# An antibody Fv against a bacterial NifU-like domain

A lysine stands out at this site on a bacterial NifU-like domain protein. It sits on a strand just ahead of a valine and a leucine, on a surface whose other charged residues are aspartates. The structures and binding effects described here are all model predictions, and experiments might show something different.

Target sequence: MYSKQVMEHFTRPRNVGYIDNPSVAIQYGDPTCGDCLLVFLLIEEDVIRDMKYKVLGCAAAIATASITSEMAIGRTLEQAMELTEKEVAVALGGLPPQKMHCSNLAVGALKAALRVYLAGDNPPDAVVSARGRASNHPPESDC

Starting Fv: VH: QITLKESGPTLVKPTQTLTLTCTVSGFSPHISTDHWIRQPPGKALEWLGVIANLGNTAYNAAFMSRLTITKDNSKNQVVLTMNNMDPVDTATYYCARTDWTYFQLAYWGQGTLVTVSS VL: DIQMTQSPSSLSASVGDRVTITCKASQDILRYLAWYQQKPGKAPKLLIYDASSRYTGVPDRFSGSGYGTDFTFTISSLQPEDIATYFCQQYGPGTSTFGQGTKLEIK

Computed backbone of the complex, before any changes:
């Protein structure tokens, strides 16, 4: 059973979309076998001024991406890199244990985008697969 | 502007292997997926499969035993291979590509009719 | 696999009429549904994505709504150029499925 905060962010997600001429854009995950998140950041003076995203995943993935975008906007890059999965889950009023890995997608995608941004003057249109763990989950049941 | 075009044989015999090539031209983002869809004459669209940017695939379960999708990013080509063709496989075959800001099929080729008959 | 049931299979309406087409998914697909228009002899054209968002350049008489399993596509005032077959498509991670289509004719 999802919290009131999860239901709010899942039914009325914030910051869905894209950014024209973003500071960095990435794809996190693989749409053929698991959840996928596109992330767009606008960074000015070491601060995240805007974050937009598109989710292909479950309700928990949508809700975590929504709250993560709100928590990231206005932070410095250092502060955003310190954001944890636990903080996101707490901000949502908790997640069911089987859905805790959905906060990995949003926080992981944000951090991957920041690492791509910090790596160079000419960041690519980056494709970043799901980190470190093979996913065999059905798309509809996995967050 | 991005353009997709399907090419390959328009007539194959039963049991033969069909190979179709989708050539993508024009500007296209690196973040996209490529799909094959078919439509038997007068019938519904039937999704066949997808290949993601790094080469991972997913297929319609009804076809996965005889269907392979590959891509060559250096040539901007996506290739459909379908073994053991049967007259019921007669259809117009489309390739399509997602826009990197969307997961939906924004760009379609014009399609190519493949007839399977003796 | 997820099945998409589209209804009606065909319909006839007059210019200016409000037209409604529905799709029902065999399981919860959240908002991962698109609507396409296909004119005879042409490839499908994306109209609506994420259940309710119009794709670039699509006239505002076309709209979509729904969430979960029940989805609706609406043409608010039918125009002569809207003669086509309309398809819904579910798209989630992994595989995808099209509805069987709705053939729209003008009286």

Residues are numbered sequentially along each chain, not by an antibody convention. In the starting design, the lysine, target Lys54, forms a salt bridge with light Asp50. Heavy Phe103 rests against it and the hydrophobic residues nearby, while heavy Trp100 covers target Ala25 and Phe40. Each variant is compared with the working design, the best one up to that point.

## The CDR-H3 and CDR-L3 loops

Heavy Thr101Arg replaces a CDR-H3 threonine that lies against target Tyr18. Predicted affinity is higher, and the variant becomes the working design. The arginine keeps the Tyr18 contact, reaches target Phe40 and forms a salt bridge with target Asp20. Elsewhere, heavy Tyr102 meets Tyr18, and hydrogen bonds appear from the backbones of heavy His30 and light Gly94 to target Asp125 and Thr32, respectively. Arginine probably suits this spot because its long stem can lie along aromatic rings while its charged tip reaches a carboxylate.

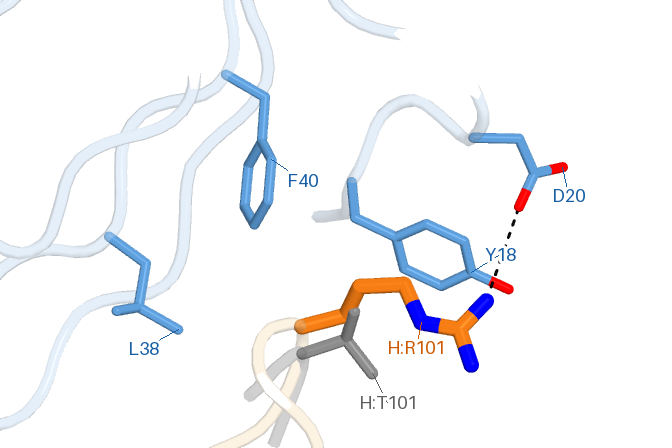
Heavy Thr101Arg, with the old side chain in gray, the new one in orange, and target Tyr18, Asp20, Leu38 and Phe40 in blue. Dashes in these pictures mark polar contacts in a single prediction; some don't hold up in repeat predictions, and the text doesn't count them.

Heavy Arg101Glu reverses the charge of the side chain that spans target Tyr18, Phe40 and Asp20. The modelled interaction gets much weaker, so arginine stays. The Fv adopts a different pose, with the glutamate paired to target Lys54. Repulsion from Asp20 may contribute to the move, and the new salt bridge evidently does not make up for what is lost.

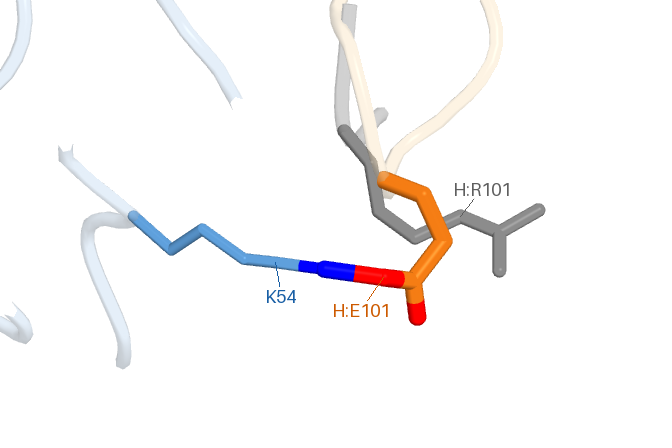
Heavy Arg101Glu beside target Lys54, with the earlier binder superimposed on the new pose.

Heavy Arg101Ile puts a branched hydrocarbon in place of the same arginine, with its aromatic contacts and salt bridge. This variant is predicted to bind worse and is set aside. Isoleucine touches only target Tyr18, and light Gly94 loses its hydrogen bond to target Thr32. A nonpolar surface alone seems a poor substitute for reach and positive charge.

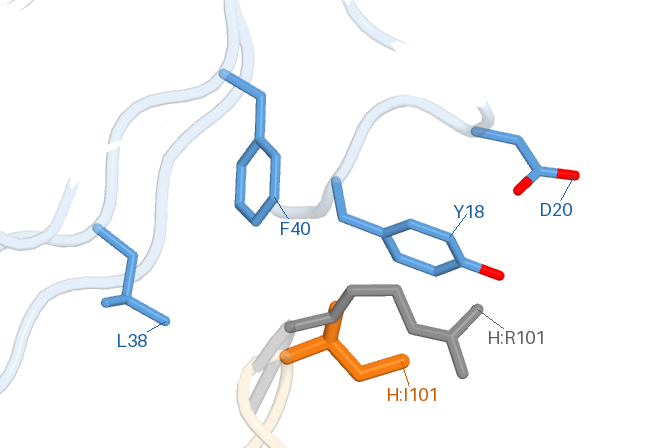
Heavy Arg101Ile among target Tyr18, Asp20, Leu38 and Phe40.

In CDR-L3, light Gly94Trp adds a large ring to a residue whose backbone hydrogen-bonds with the backbone of target Pro31 and Thr32. Predicted affinity is lower, and glycine is retained. The tryptophan meets target Cys33 and His137, but the backbone bonds are gone. Glycine likely lets the loops approach more closely than a bulky residue can.

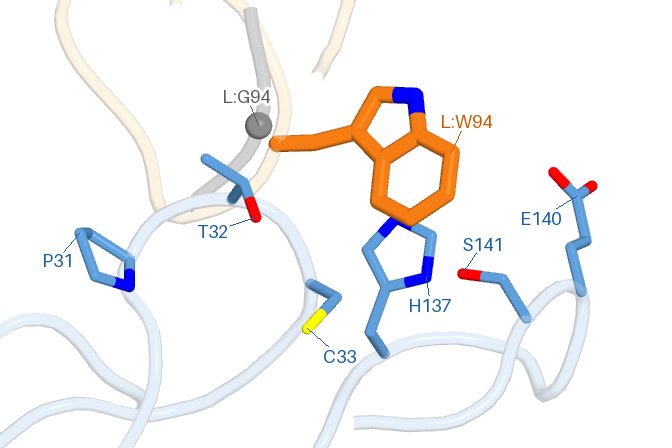
Light Gly94Trp with target Pro31, Thr32, Cys33 and His137.

Heavy Phe103Tyr adds a hydroxyl to the CDR-H3 ring that sits among target Cys36, Leu38, Lys54, Val55 and Leu56. The modelled interaction gets weaker, and the replacement is dropped. The Fv binds in another pose, placing the tyrosine against target Pro13 and Val16. A plausible reason is that the original, largely nonpolar patch offers the hydroxyl neither room nor a hydrogen-bonding partner.

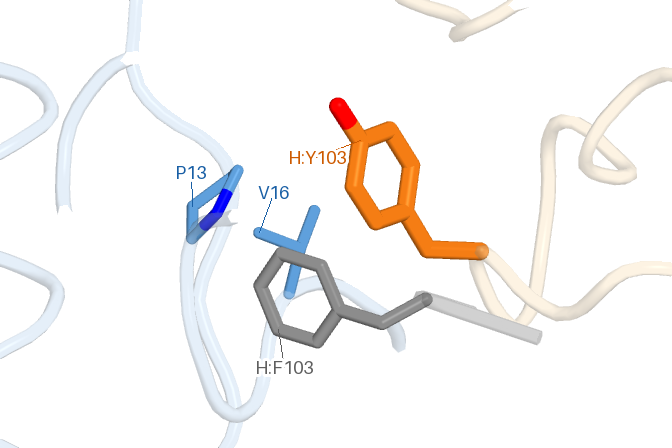
Heavy Phe103Tyr near target Pro13 and Val16, with the earlier binder superimposed on the new pose.

Next door, heavy Tyr102Ile exchanges a ring that touches target Tyr18 for an aliphatic side chain. Predicted affinity is about the same, and the working design keeps its tyrosine. Isoleucine also contacts Tyr18, while heavy Ala52 gains a contact with target Pro31 and heavy Phe103 loses its contact with target Val55. The packing at position 102 apparently does not require an aromatic ring.

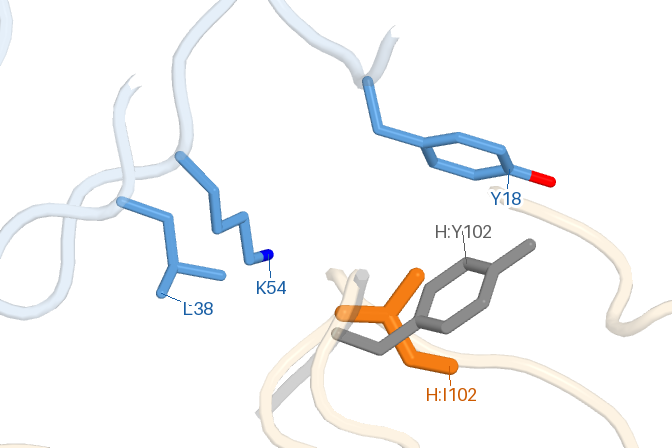
Heavy Tyr102Ile with target Tyr18, Leu38 and Lys54.

## Across the heavy-chain face

Heavy Ala52Ser alters a CDR-H2 residue that only grazes target Asp30, Pro31 and Thr32. The variant is predicted to bind better, and the serine is carried forward. Its hydroxyl forms a hydrogen bond with Asp30. The gain probably comes from giving that carboxylate a donor while adding very little bulk beside the target loop.

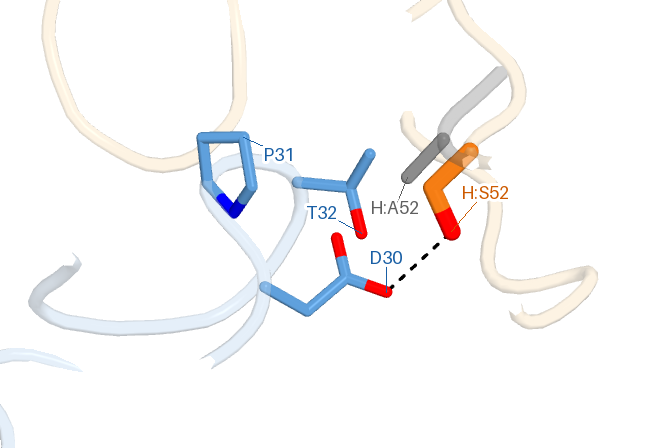
Heavy Ala52Ser beside target Asp30, Pro31 and Thr32.

Heavy Phe103Gly removes the ring that now rests on target Cys36, Leu38, Lys54 and Leu56. Predicted affinity is far lower, so phenylalanine remains. No reliable pose emerges, which leaves no new contacts to interpret. Glycine presumably leaves the hydrophobic patch uncovered and makes CDR-H3 more flexible. Together with the tyrosine variant, this suggests that the position needs both bulk and a nonpolar tip.

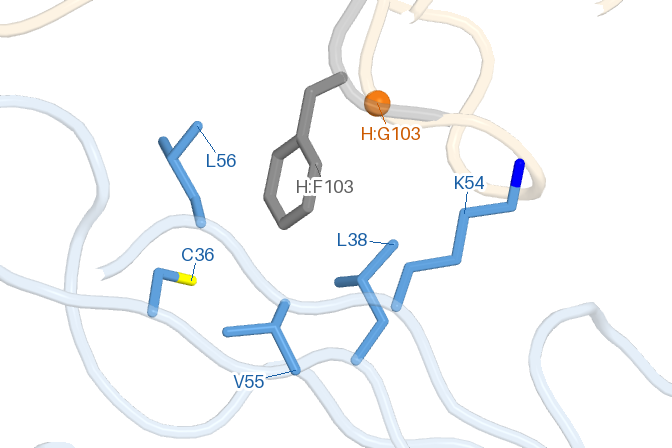
Heavy Phe103Gly laid onto the earlier design's pose, with target Cys36, Leu38, Lys54, Val55 and Leu56.

In CDR-H1, heavy Pro29Arg replaces a proline that makes only glancing contact with target Asp125. The modelled interaction gets stronger, and this arginine joins the working design. It lies against Asp125, although no salt bridge is seen. Closer contact and a general attraction between opposite charges are likely contributors, and removing proline may also let the loop adjust.

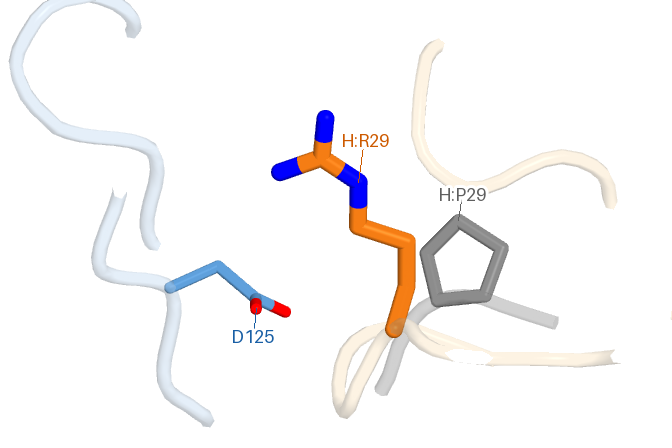
Heavy Pro29Arg next to target Asp125.

## Target Leu56 and the aspartates of the site

Light Tyr91Phe takes the hydroxyl off a CDR-L3 ring that leans on target Leu56. There is little change in predicted affinity, and tyrosine is kept. Phenylalanine makes the same contact, light Leu30 picks up target Phe10, and the bond between light Gly94 and target Thr32 lapses. The ring, which both residues share, seems to do the work here.

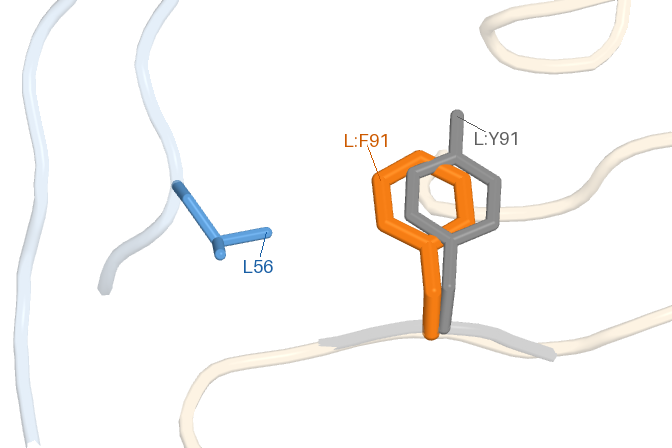
Light Tyr91Phe next to target Leu56.

Heavy Asn56Tyr replaces a CDR-H2 amide that touches target Asp30 and hydrogen-bonds to it. The Fv is predicted to bind worse, so asparagine stays. Tyrosine contacts target Asp30, Cys33, Asp142 and Cys143 and bonds to the backbone of Asp142. However, the hydrogen bond to Asp30 disappears, as does the one from heavy His30 to the backbone of target Asp125. Broader contact with the target's C-terminal end, which may be mobile, appears to be worth less than these polar interactions.

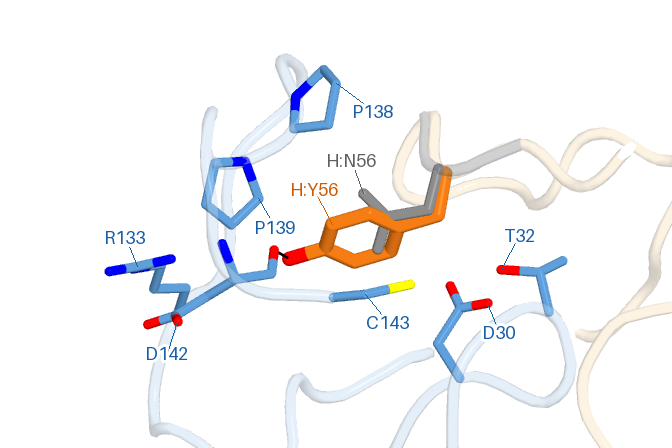
Heavy Asn56Tyr with target Asp30, Thr32, Asp142 and Cys143.

Heavy Arg101Trp puts a broad aromatic group where arginine touches target Tyr18 and Phe40 and pairs with Asp20. Predicted affinity is much lower, and the working design is unchanged. The pose shifts, leaving tryptophan against target Lys54. Heavy His30 and Ile31 lose hydrogen bonds to target Asp125, and heavy Thr33 parts from target Pro31. The rigid, uncharged ring probably cannot follow the arginine's path, and the disturbance extends to CDR-H1.

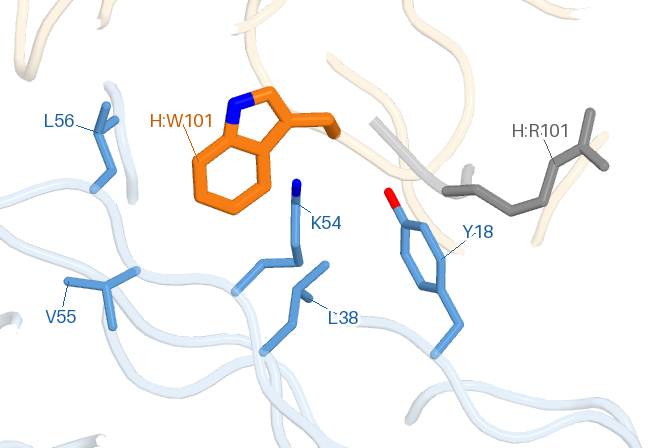
Heavy Arg101Trp with target Tyr18, Leu38, Lys54, Val55 and Leu56, the earlier binder superimposed on the new pose.

Heavy Arg29Asp swaps the arginine lying against target Asp125 for a short acidic residue. This makes the modelled interaction weaker, and arginine is retained. The new aspartate finds no lasting contact. Heavy Asn56 reaches target Cys143, but heavy His30 and Ile31 lose hydrogen bonds to Asp125, and light Gly94 loses its bond to target Thr32. Repulsion between the carboxylates is a likely cause, consistent with the advantage of arginine over proline.

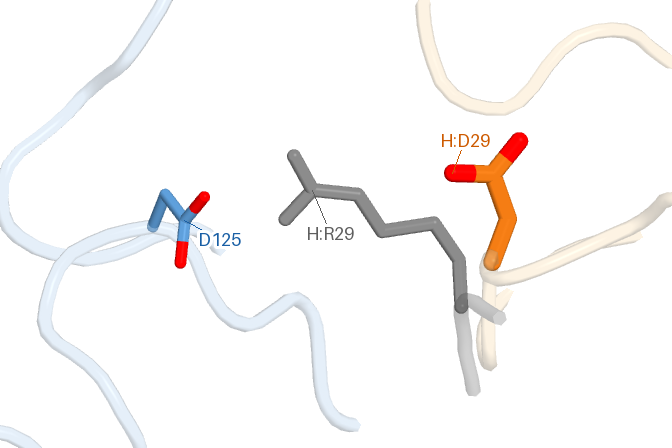
Heavy Arg29Asp next to target Asp125.

## The light-chain edge

Light Gly92Ile adds a branched side chain to a CDR-L3 residue that only brushes target Pro31 and Leu56. The variant is predicted to bind about as well and is not adopted. Isoleucine makes no consistent contact with the target. Elsewhere, heavy Ala58 meets target Thr32, heavy Phe103 meets target Leu37, and the backbone of heavy Arg101 bonds to target Lys54. The light Asp50 salt bridge and the light Gly94 bond to Thr32 are lost, so gains and losses may simply offset one another.

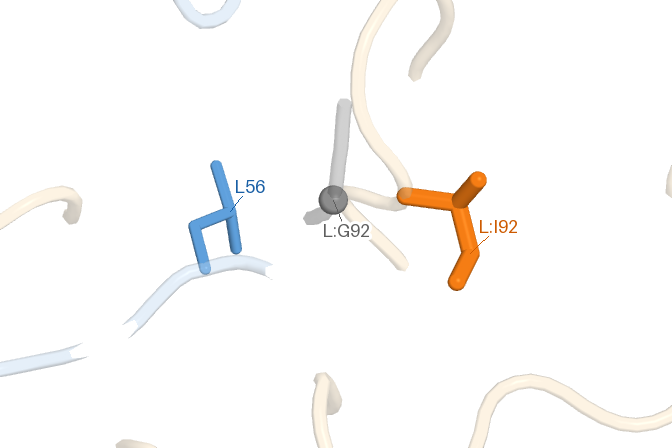
Light Gly92Ile near target Leu56.

In CDR-L1, light Tyr32Asn shortens a side chain that lies on target Val55 and Leu56 and hydrogen-bonds to the backbone of target Val55 and Gly57. The modelled interaction is essentially as strong as before, and tyrosine stays. Asparagine scarcely reaches Val55 and Leu56, while light Leu30 gains a contact with target Phe10. The contacts do not explain why so much can be given up at no clear cost.

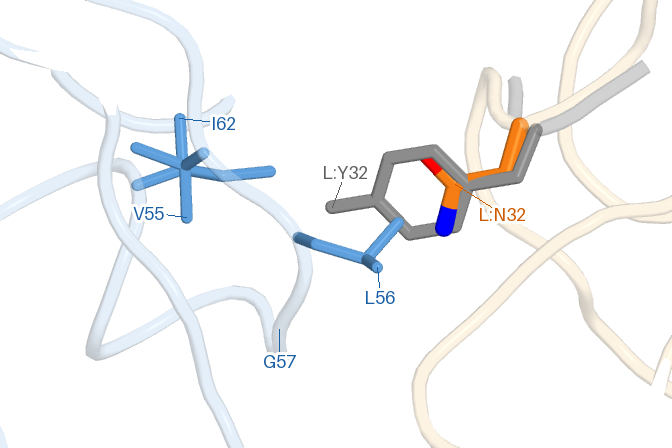
Light Tyr32Asn with target Val55, Leu56, Gly57 and Ile62.

## The whole interface

The best design of the series carries heavy Pro29Arg/Ala52Ser/Thr101Arg and an unchanged light chain. Its predicted affinity is far higher than that of the starting Fv, and its interface is modelled with confidence.

Final Fv: VH: QITLKESGPTLVKPTQTLTLTCTVSGFSRHISTDHWIRQPPGKALEWLGVISNLGNTAYNAAFMSRLTITKDNSKNQVVLTMNNMDPVDTATYYCARTDWRYFQLAYWGQGTLVTVSS VL: DIQMTQSPSSLSASVGDRVTITCKASQDILRYLAWYQQKPGKAPKLLIYDASSRYTGVPDRFSGSGYGTDFTFTISSLQPEDIATYFCQQYGPGTSTFGQGTKLEIK

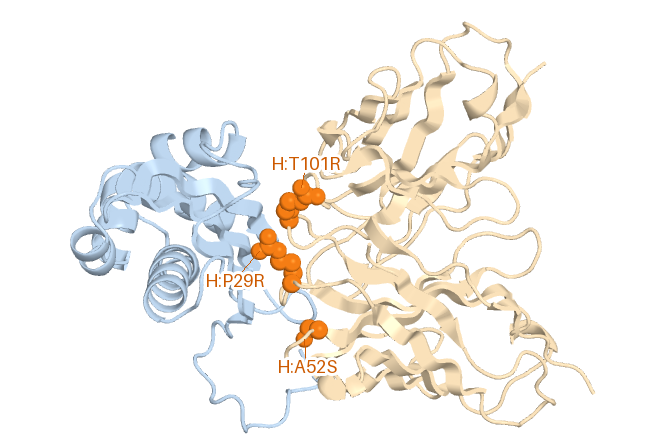
The whole final complex, with the target in pale blue, the binder in pale orange and the side chains of heavy Pro29Arg/Ala52Ser/Thr101Arg as orange spheres.

The predictions favor a binder that covers the target's hydrophobic strands and supplies partners for the aspartates around them. At the center, heavy 103 does best with a nonpolar phenylalanine ring against target Cys36, Leu38, Lys54 and Leu56. Heavy 101 favors a long, positive side chain that reaches past target Tyr18 and Phe40 to Asp20, and heavy 29 favors arginine beside target Asp125. Small hydrogen-bond donors, serine at heavy 52 and asparagine at heavy 56, suit target Asp30. Glycine at light 94 preserves backbone pairing with target Pro31 and Thr32.

Heavy 102 and light 32, 91 and 92 each tolerate the replacement tried, without gain. The predictions count against acidic residues at heavy 29 or 101, hydrophobic substitutes for heavy Arg101, adding a hydroxyl to heavy Phe103 or removing its ring, and large aromatic residues at heavy 56 or light 94 that trade existing hydrogen bonds for other contacts.